Scientist: The target is a bacterial protein containing a colicin E3-like ribonuclease domain, and the binder is a 73-residue minibinder.

Target sequence: MPWVPLPQASFLRSLRSDFKGEKRWYSHDGKRIYTWDGEHGGEVEVFDKQGRHLGVADPITAQLIKPPVRGRRIDV

Starting binder: DGDEKENEMINLVVVPADMSDKDKRNEVRARTRAFLREWGMNKRITKIEFAEEFELNGKKWPAIYEVRLRKIQ

Backbone model:
Amino acid sequence: MPWVPLPQASFLRSLRSDFKGEKRWYSHDGKRIYTWDGEHGGEVEVFDKQGRHLGVADPITAQLIKPPVRGRRIDV
Amino acid sequence: DGDEKENEMINLVVVPADMSDKDKRNEVRARTRAFLREWGMNKRITKIEFAEEFELNGKKWPAIYEVRLRKIQ
């Protein structure tokens, strides 16, 4: 399948969100920013509040499952 | 925030909320070591801090811990 929708059971659905060129979700403590990438089999990208990549999280459990990719960032 | 970003990494570990604090920290340590082994990372745990708990659809989600890691040199 080319694009994967965000699962209904995802932890992201409990978080506050906005739109800044793409939809973004925010951790309750304000330290993390999440984005959903449906094009790569469905991945949650995790960033810190400075926009630095922290890794990839499981959309259901929130567990970090891949380490950060050097140089990957979002605009904050 | 800090000056040590090039040697530092943050892992996020999610553990059941119904475990004791001691058991949660032990599980966080074990899962972090497994993660480091899986990805071949030469790092040590320097700090484990509780970050937050979630609630989804009326159910209490597990707790998230931040695990600070530093490169072994």

Where do they meet?

Colleague: The site includes a target loop running from Ala62 to Pro68 and a polar patch around His28, Asp29 and Arg32. All structures and binding outcomes here are computed predictions, not measurements.

Scientist: Does combining D1A, E52R and E66D weaken the starting binder's interaction with the target?

Colleague: Yes, the predicted interaction weakens. Binder Glu52 and Glu66 originally form salt bridges with target Arg32, while binder Asp1 has no lasting contact. The mutant cannot be placed reliably. Reversing one charge and shortening the other's reach may be responsible, but the changes aren't separated.

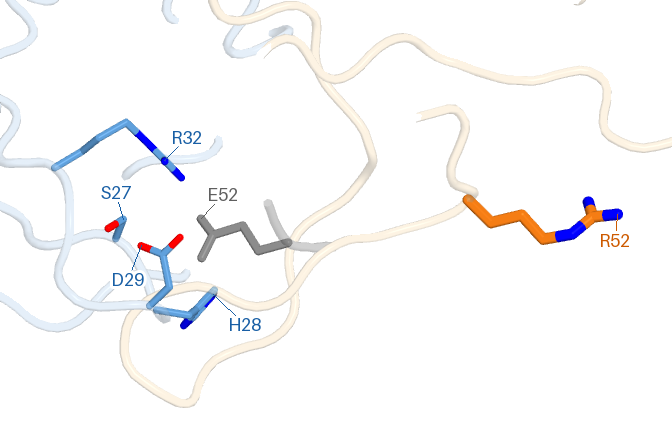
E52R is overlaid on the earlier pose near target His28, Asp29 and Arg32, with the old side chain gray, the new one orange and target residues blue. In every panel, a dashed line is a polar contact in that particular model; the text follows the consensus of the predictions, so the two can differ.

Scientist: I claim the F35D, E52D, I64M mutant beats the working design, still our starting binder. Agree or disagree?

Colleague: Disagree; predicted binding is far worse, with no dependable pose. Originally, binder Phe35 rests against target Ile65, Lys66 and Pro67, Glu52 hydrogen-bonds to the target backbone at His28 and Asp29, and Ile64 grazes the site. Charging a hydrophobic contact and shortening the glutamate could both cost something.

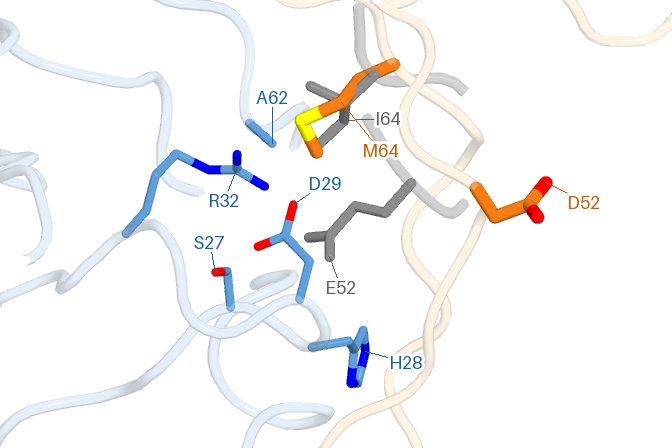
E52D and I64M are overlaid on the earlier pose near target His28, Asp29, Arg32 and Ala62.

Scientist: Would E66R alone hurt how this binder sticks?

Colleague: Yes, it's predicted to hurt. Glu66, on the binder's third strand, pairs with target Arg32 despite lying near Asp29. Arginine would presumably repel that former partner, though the mutant's placement is uncertain.

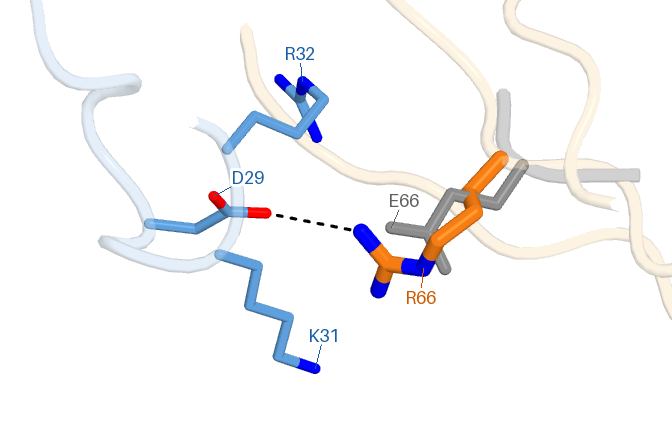
E66R is shown with target Asp29, Lys31 and Arg32.

Scientist: Would the K5E mutant be preferred over the working design?

Colleague: Yes, it's predicted to bind better, so K5E is kept. Lys5, in the binder's first helix, lies against the similarly charged target Arg52. Glu5 makes no persistent contact, which suggests relief of repulsion. Elsewhere, binder Phe35 gains contact with target Leu64, and binder Trp61 loses target Phe11.

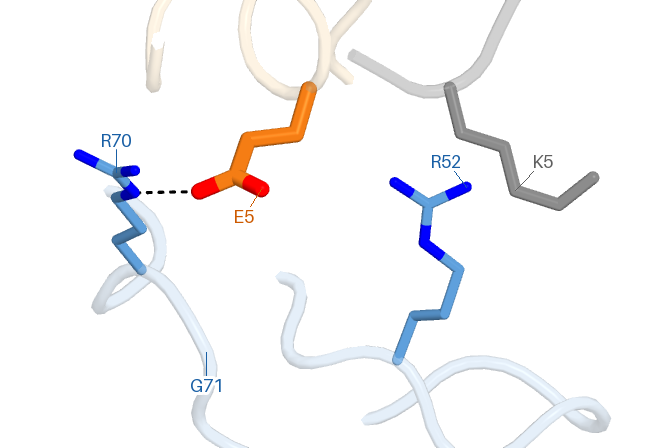
K5E is shown with target Arg52, Arg70 and Gly71, with the old binder overlaid on the new pose.

Scientist: I'm deciding whether to order E52L. Does it bind better or worse than the working design?

Colleague: Worse; predicted binding drops sharply, and no reliable pose emerges. Leucine at this second-strand position can supply neither glutamate's hydrogen bonds nor its salt bridge to target Arg32, which probably explains the loss.

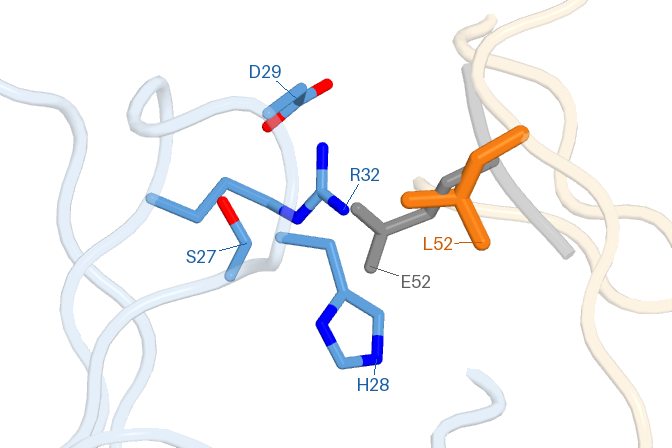
E52L is overlaid on the earlier pose near target Ser27, His28, Asp29 and Arg32.

Scientist: Does A51K weaken the interaction?

Colleague: Yes, it's expected to. Binder Ala51 only brushes target Asp29 and Arg32. Lysine brings a positive charge close to target Lys31, so repulsion is a plausible cause.

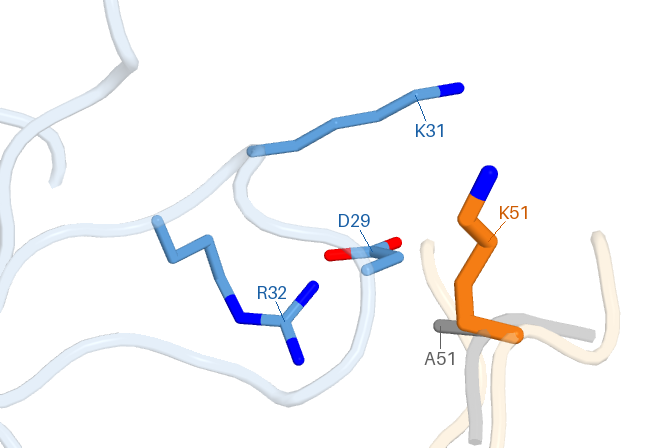
A51K is shown with target Asp29, Lys31 and Arg32.

Scientist: Suppose I claim V14Y makes a better binder. Agree or disagree?

Colleague: Disagree; modelled binding is much worse. Val14, on the binder's first strand, sits against target Ala62 and hydrogen-bonds through its backbone to Gln63. Tyrosine may be too bulky there, although the mutant has no trustworthy pose to confirm it.

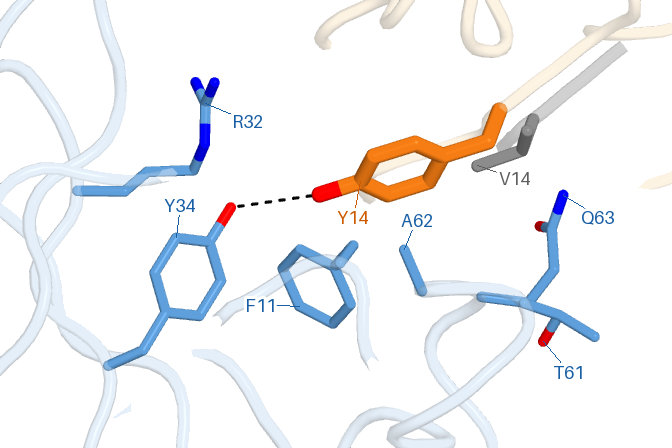
V14Y is shown with target Phe11, Tyr34, Ala62 and Gln63.

Scientist: Would P62M hurt how the binder sticks?

Colleague: No, it's predicted to help greatly, and it joins the working design. Neither proline nor methionine at this third-strand position keeps contact with the target, and binder Phe54 loses its packing against target Phe11. The contacts don't explain the gain.

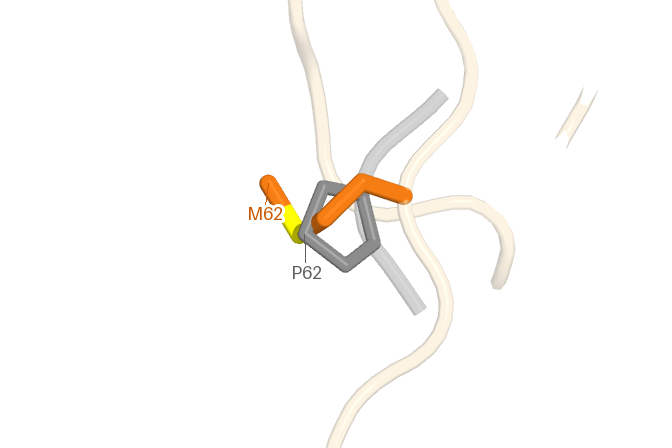
P62M is shown with no target residue close enough to draw.

Scientist: Would a mutant with E49R, F54I and I64L be preferred for engaging the target?

Colleague: Yes, computed binding is better, and all three carry forward. Binder Glu49 has no stable partner, whereas Arg49 forms a salt bridge with target Asp29, albeit near the positive Lys31 and Arg32. Binder positions 54 and 64 touch the target only lightly before and after. The new bridge may help, but no change is isolated.

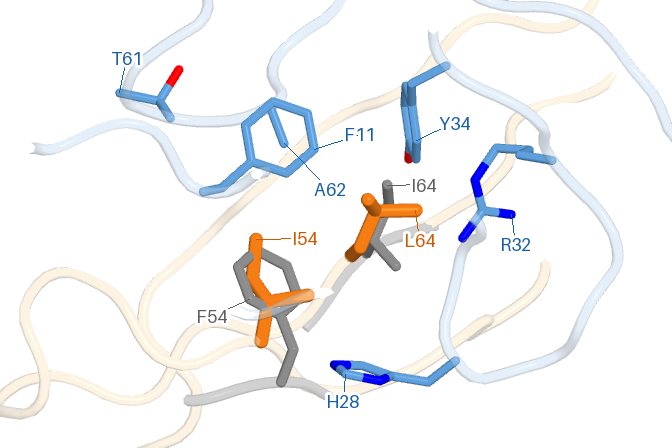
F54I and I64L are shown with target Phe11, His28, Arg32, Tyr34, Thr61 and Ala62.

Scientist: I'm considering ordering E52M. Better or worse than the new working design?

Colleague: Worse; predicted binding falls steeply. Methionine still touches target His28 but gives up Ser27, the backbone hydrogen bonds and the Arg32 salt bridge. Binder Trp39 also loses its hydrogen bond to target Ile65, and packing shifts around binder Val14 and Trp61. Similar length apparently cannot replace the carboxylate.

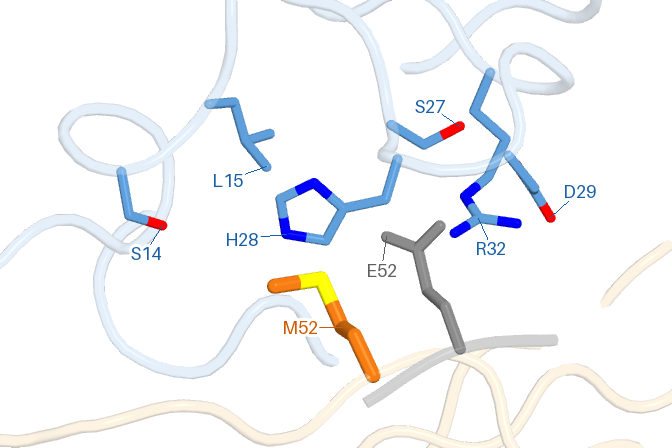
E52M is shown with target Ser27, His28, Asp29 and Arg32.

Scientist: Does L64Q in the binder weaken the interaction?

Colleague: Yes, the modelled interaction is weaker. Leucine skims target Arg32, Tyr34 and Ala62, while glutamine hydrogen-bonds to Arg32. That bond may not repay the cost of taking a polar amide out of water.

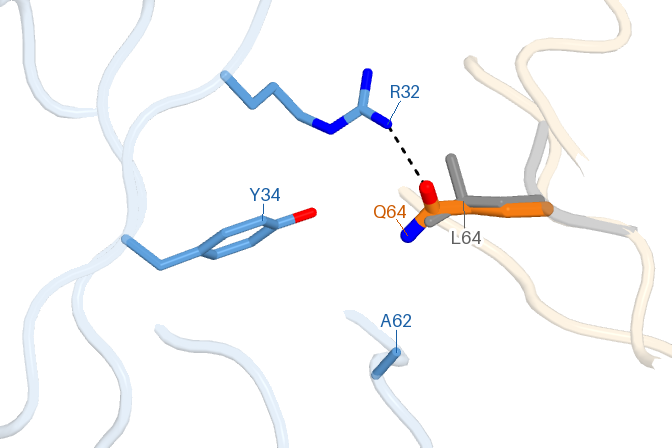
L64Q is shown with target Arg32, Tyr34 and Ala62.

Scientist: My claim is that E52N improves on the working design. Agree or disagree?

Colleague: Disagree; it's predicted to bind far worse. Asparagine makes only glancing contact with target His28 and Arg32. Though polar, it is shorter than glutamate and uncharged, which likely explains why the hydrogen bonds and salt bridge disappear.

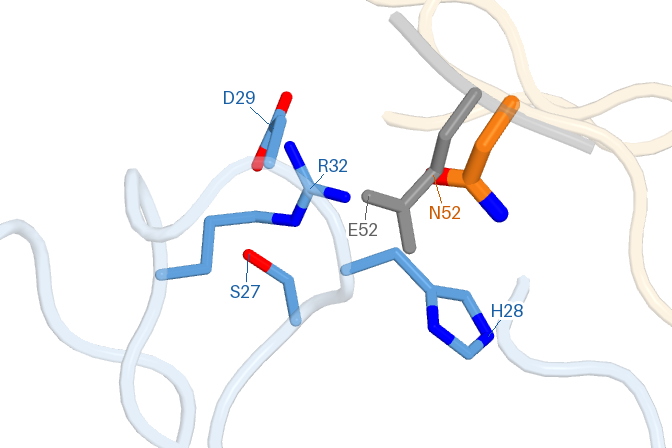
E52N is shown with target Ser27, His28, Asp29 and Arg32.

Scientist: Would W39E hurt the binder's grip?

Colleague: Yes, it's predicted to hurt badly, leaving the pose unresolved. Trp39, in the binder's second helix, lies against target Lys66 and Pro67 and donates a hydrogen bond to the Ile65 backbone. Glutamate has neither the broad ring nor the donor, and both losses may matter.

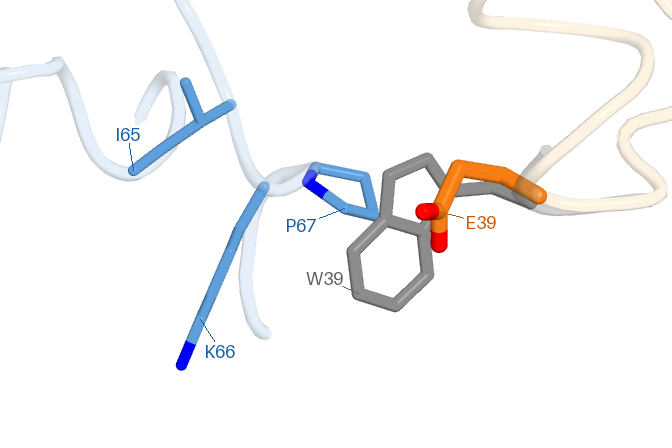
W39E is overlaid on the earlier pose near target Ile65, Lys66 and Pro67.

Scientist: Would E66W be preferred over the working design?

Colleague: No, the working design is expected to bind better. Tryptophan settles against target Arg32 and Leu54 but forfeits the salt bridge. Binder Leu56 also gains target Thr61, while binder Glu52 loses target Ser27. The added packing seems a poor trade for the charge pair.

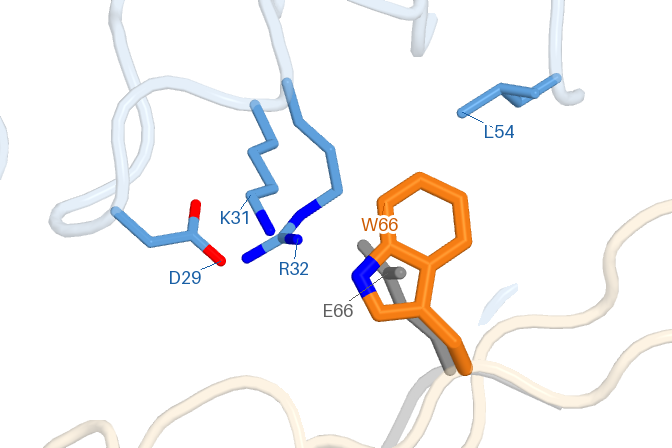
E66W is shown with target Asp29, Lys31, Arg32 and Leu54.

Scientist: If I order L12F, should I expect better or worse binding?

Colleague: Worse; predicted binding drops. Like leucine, phenylalanine on the binder's first strand contacts target Arg32 and Leu64, and its backbone hydrogen-bonds to Gln63 and Leu64. It also reaches target Leu54, but binder Glu66 loses its bridge to Arg32. The larger ring may disturb that pairing.

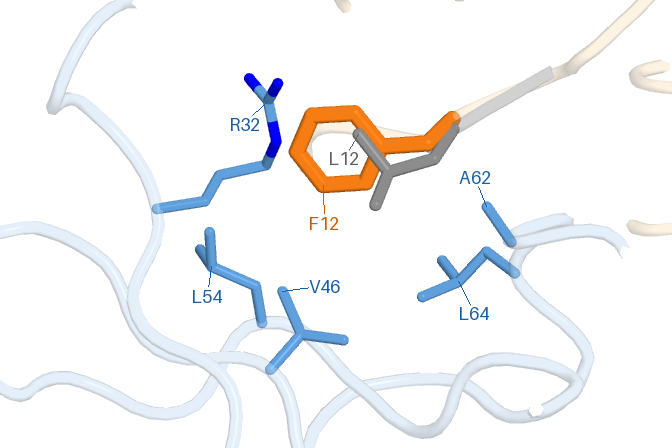
L12F is shown with target Arg32, Val46, Leu54 and Leu64.

Scientist: Does E55Q weaken the interaction?

Colleague: No, the predicted interaction is essentially unaffected, and the working design keeps Glu55. Either side chain on this second strand scarcely reaches target Ser14, so the charge appears to matter little.

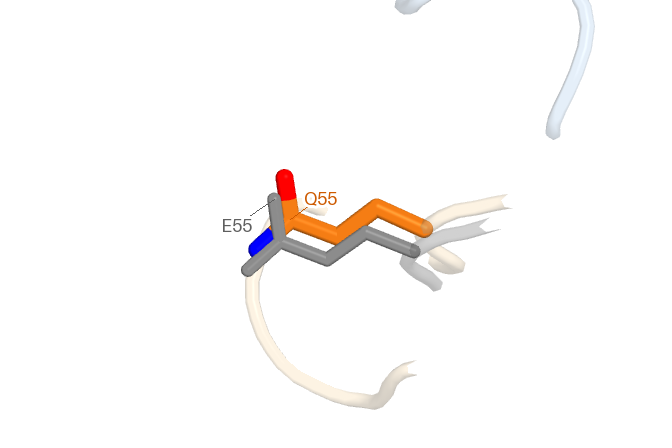
E55Q is shown with no target residue close enough to draw.

Scientist: I claim the F35I mutant is a better binder. Agree or disagree?

Colleague: Disagree; computed binding is much worse. From the binder's second helix, Phe35 spans target Leu64 through Pro67, whereas isoleucine just grazes Leu64. Binder Met9 loses target Pro67, although Trp39 gains packing against target Ile65. Hydrophobicity alone seems insufficient without the ring's reach.

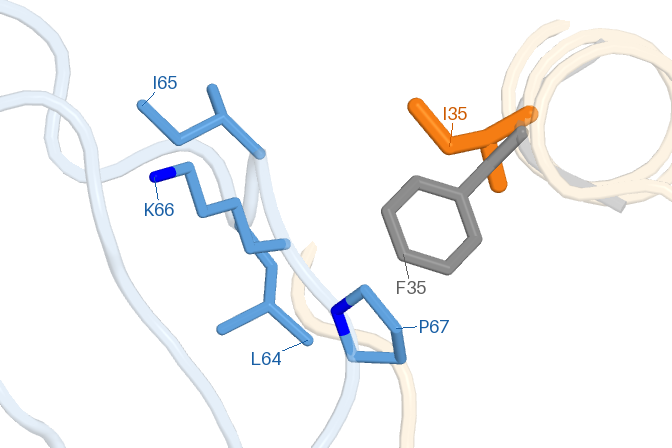
F35I is shown with target Leu64, Ile65, Lys66 and Pro67.

Scientist: Which design comes out best overall?

Colleague: The one carrying K5E, E49R, F54I, P62M and I64L, which is predicted to bind far better than the start.

Its sequence is: DGDEEENEMINLVVVPADMSDKDKRNEVRARTRAFLREWGMNKRITKIRFAEEIELNGKKWMALYEVRLRKIQ

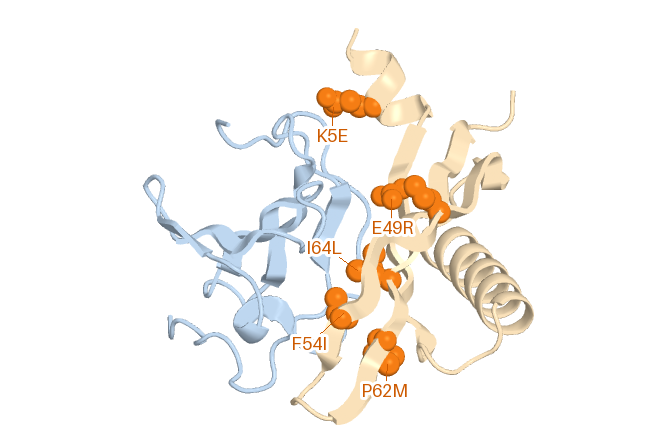
The final complex shows the target in pale blue and the binder in pale orange, with side chains that differ from the start as orange spheres.

Scientist: So what does this target want from a binder?

Colleague: Along the target's Ala62 to Pro68 loop, the predictions favor aromatic binder residues Phe35 and Trp39, with Met9 and Met41 also touching target Pro67. They prefer modest aliphatic side chains at binder Leu12 and Val14, whose backbones hydrogen-bond to that loop. At the polar patch they favor binder Glu52 and Glu66 paired with target Arg32, with Glu52 apparently needing both its length and its charge.

They also favor glutamate over lysine at binder position 5, leucine over glutamine at 64 and, for unclear reasons, methionine over proline at 62. Binder Arg49 has support only alongside its companion changes. They disfavor positive charge at binder positions 51 and 66, bulky rings at 12, 14 and 66, and every tested replacement of Phe35, Trp39 or Glu52.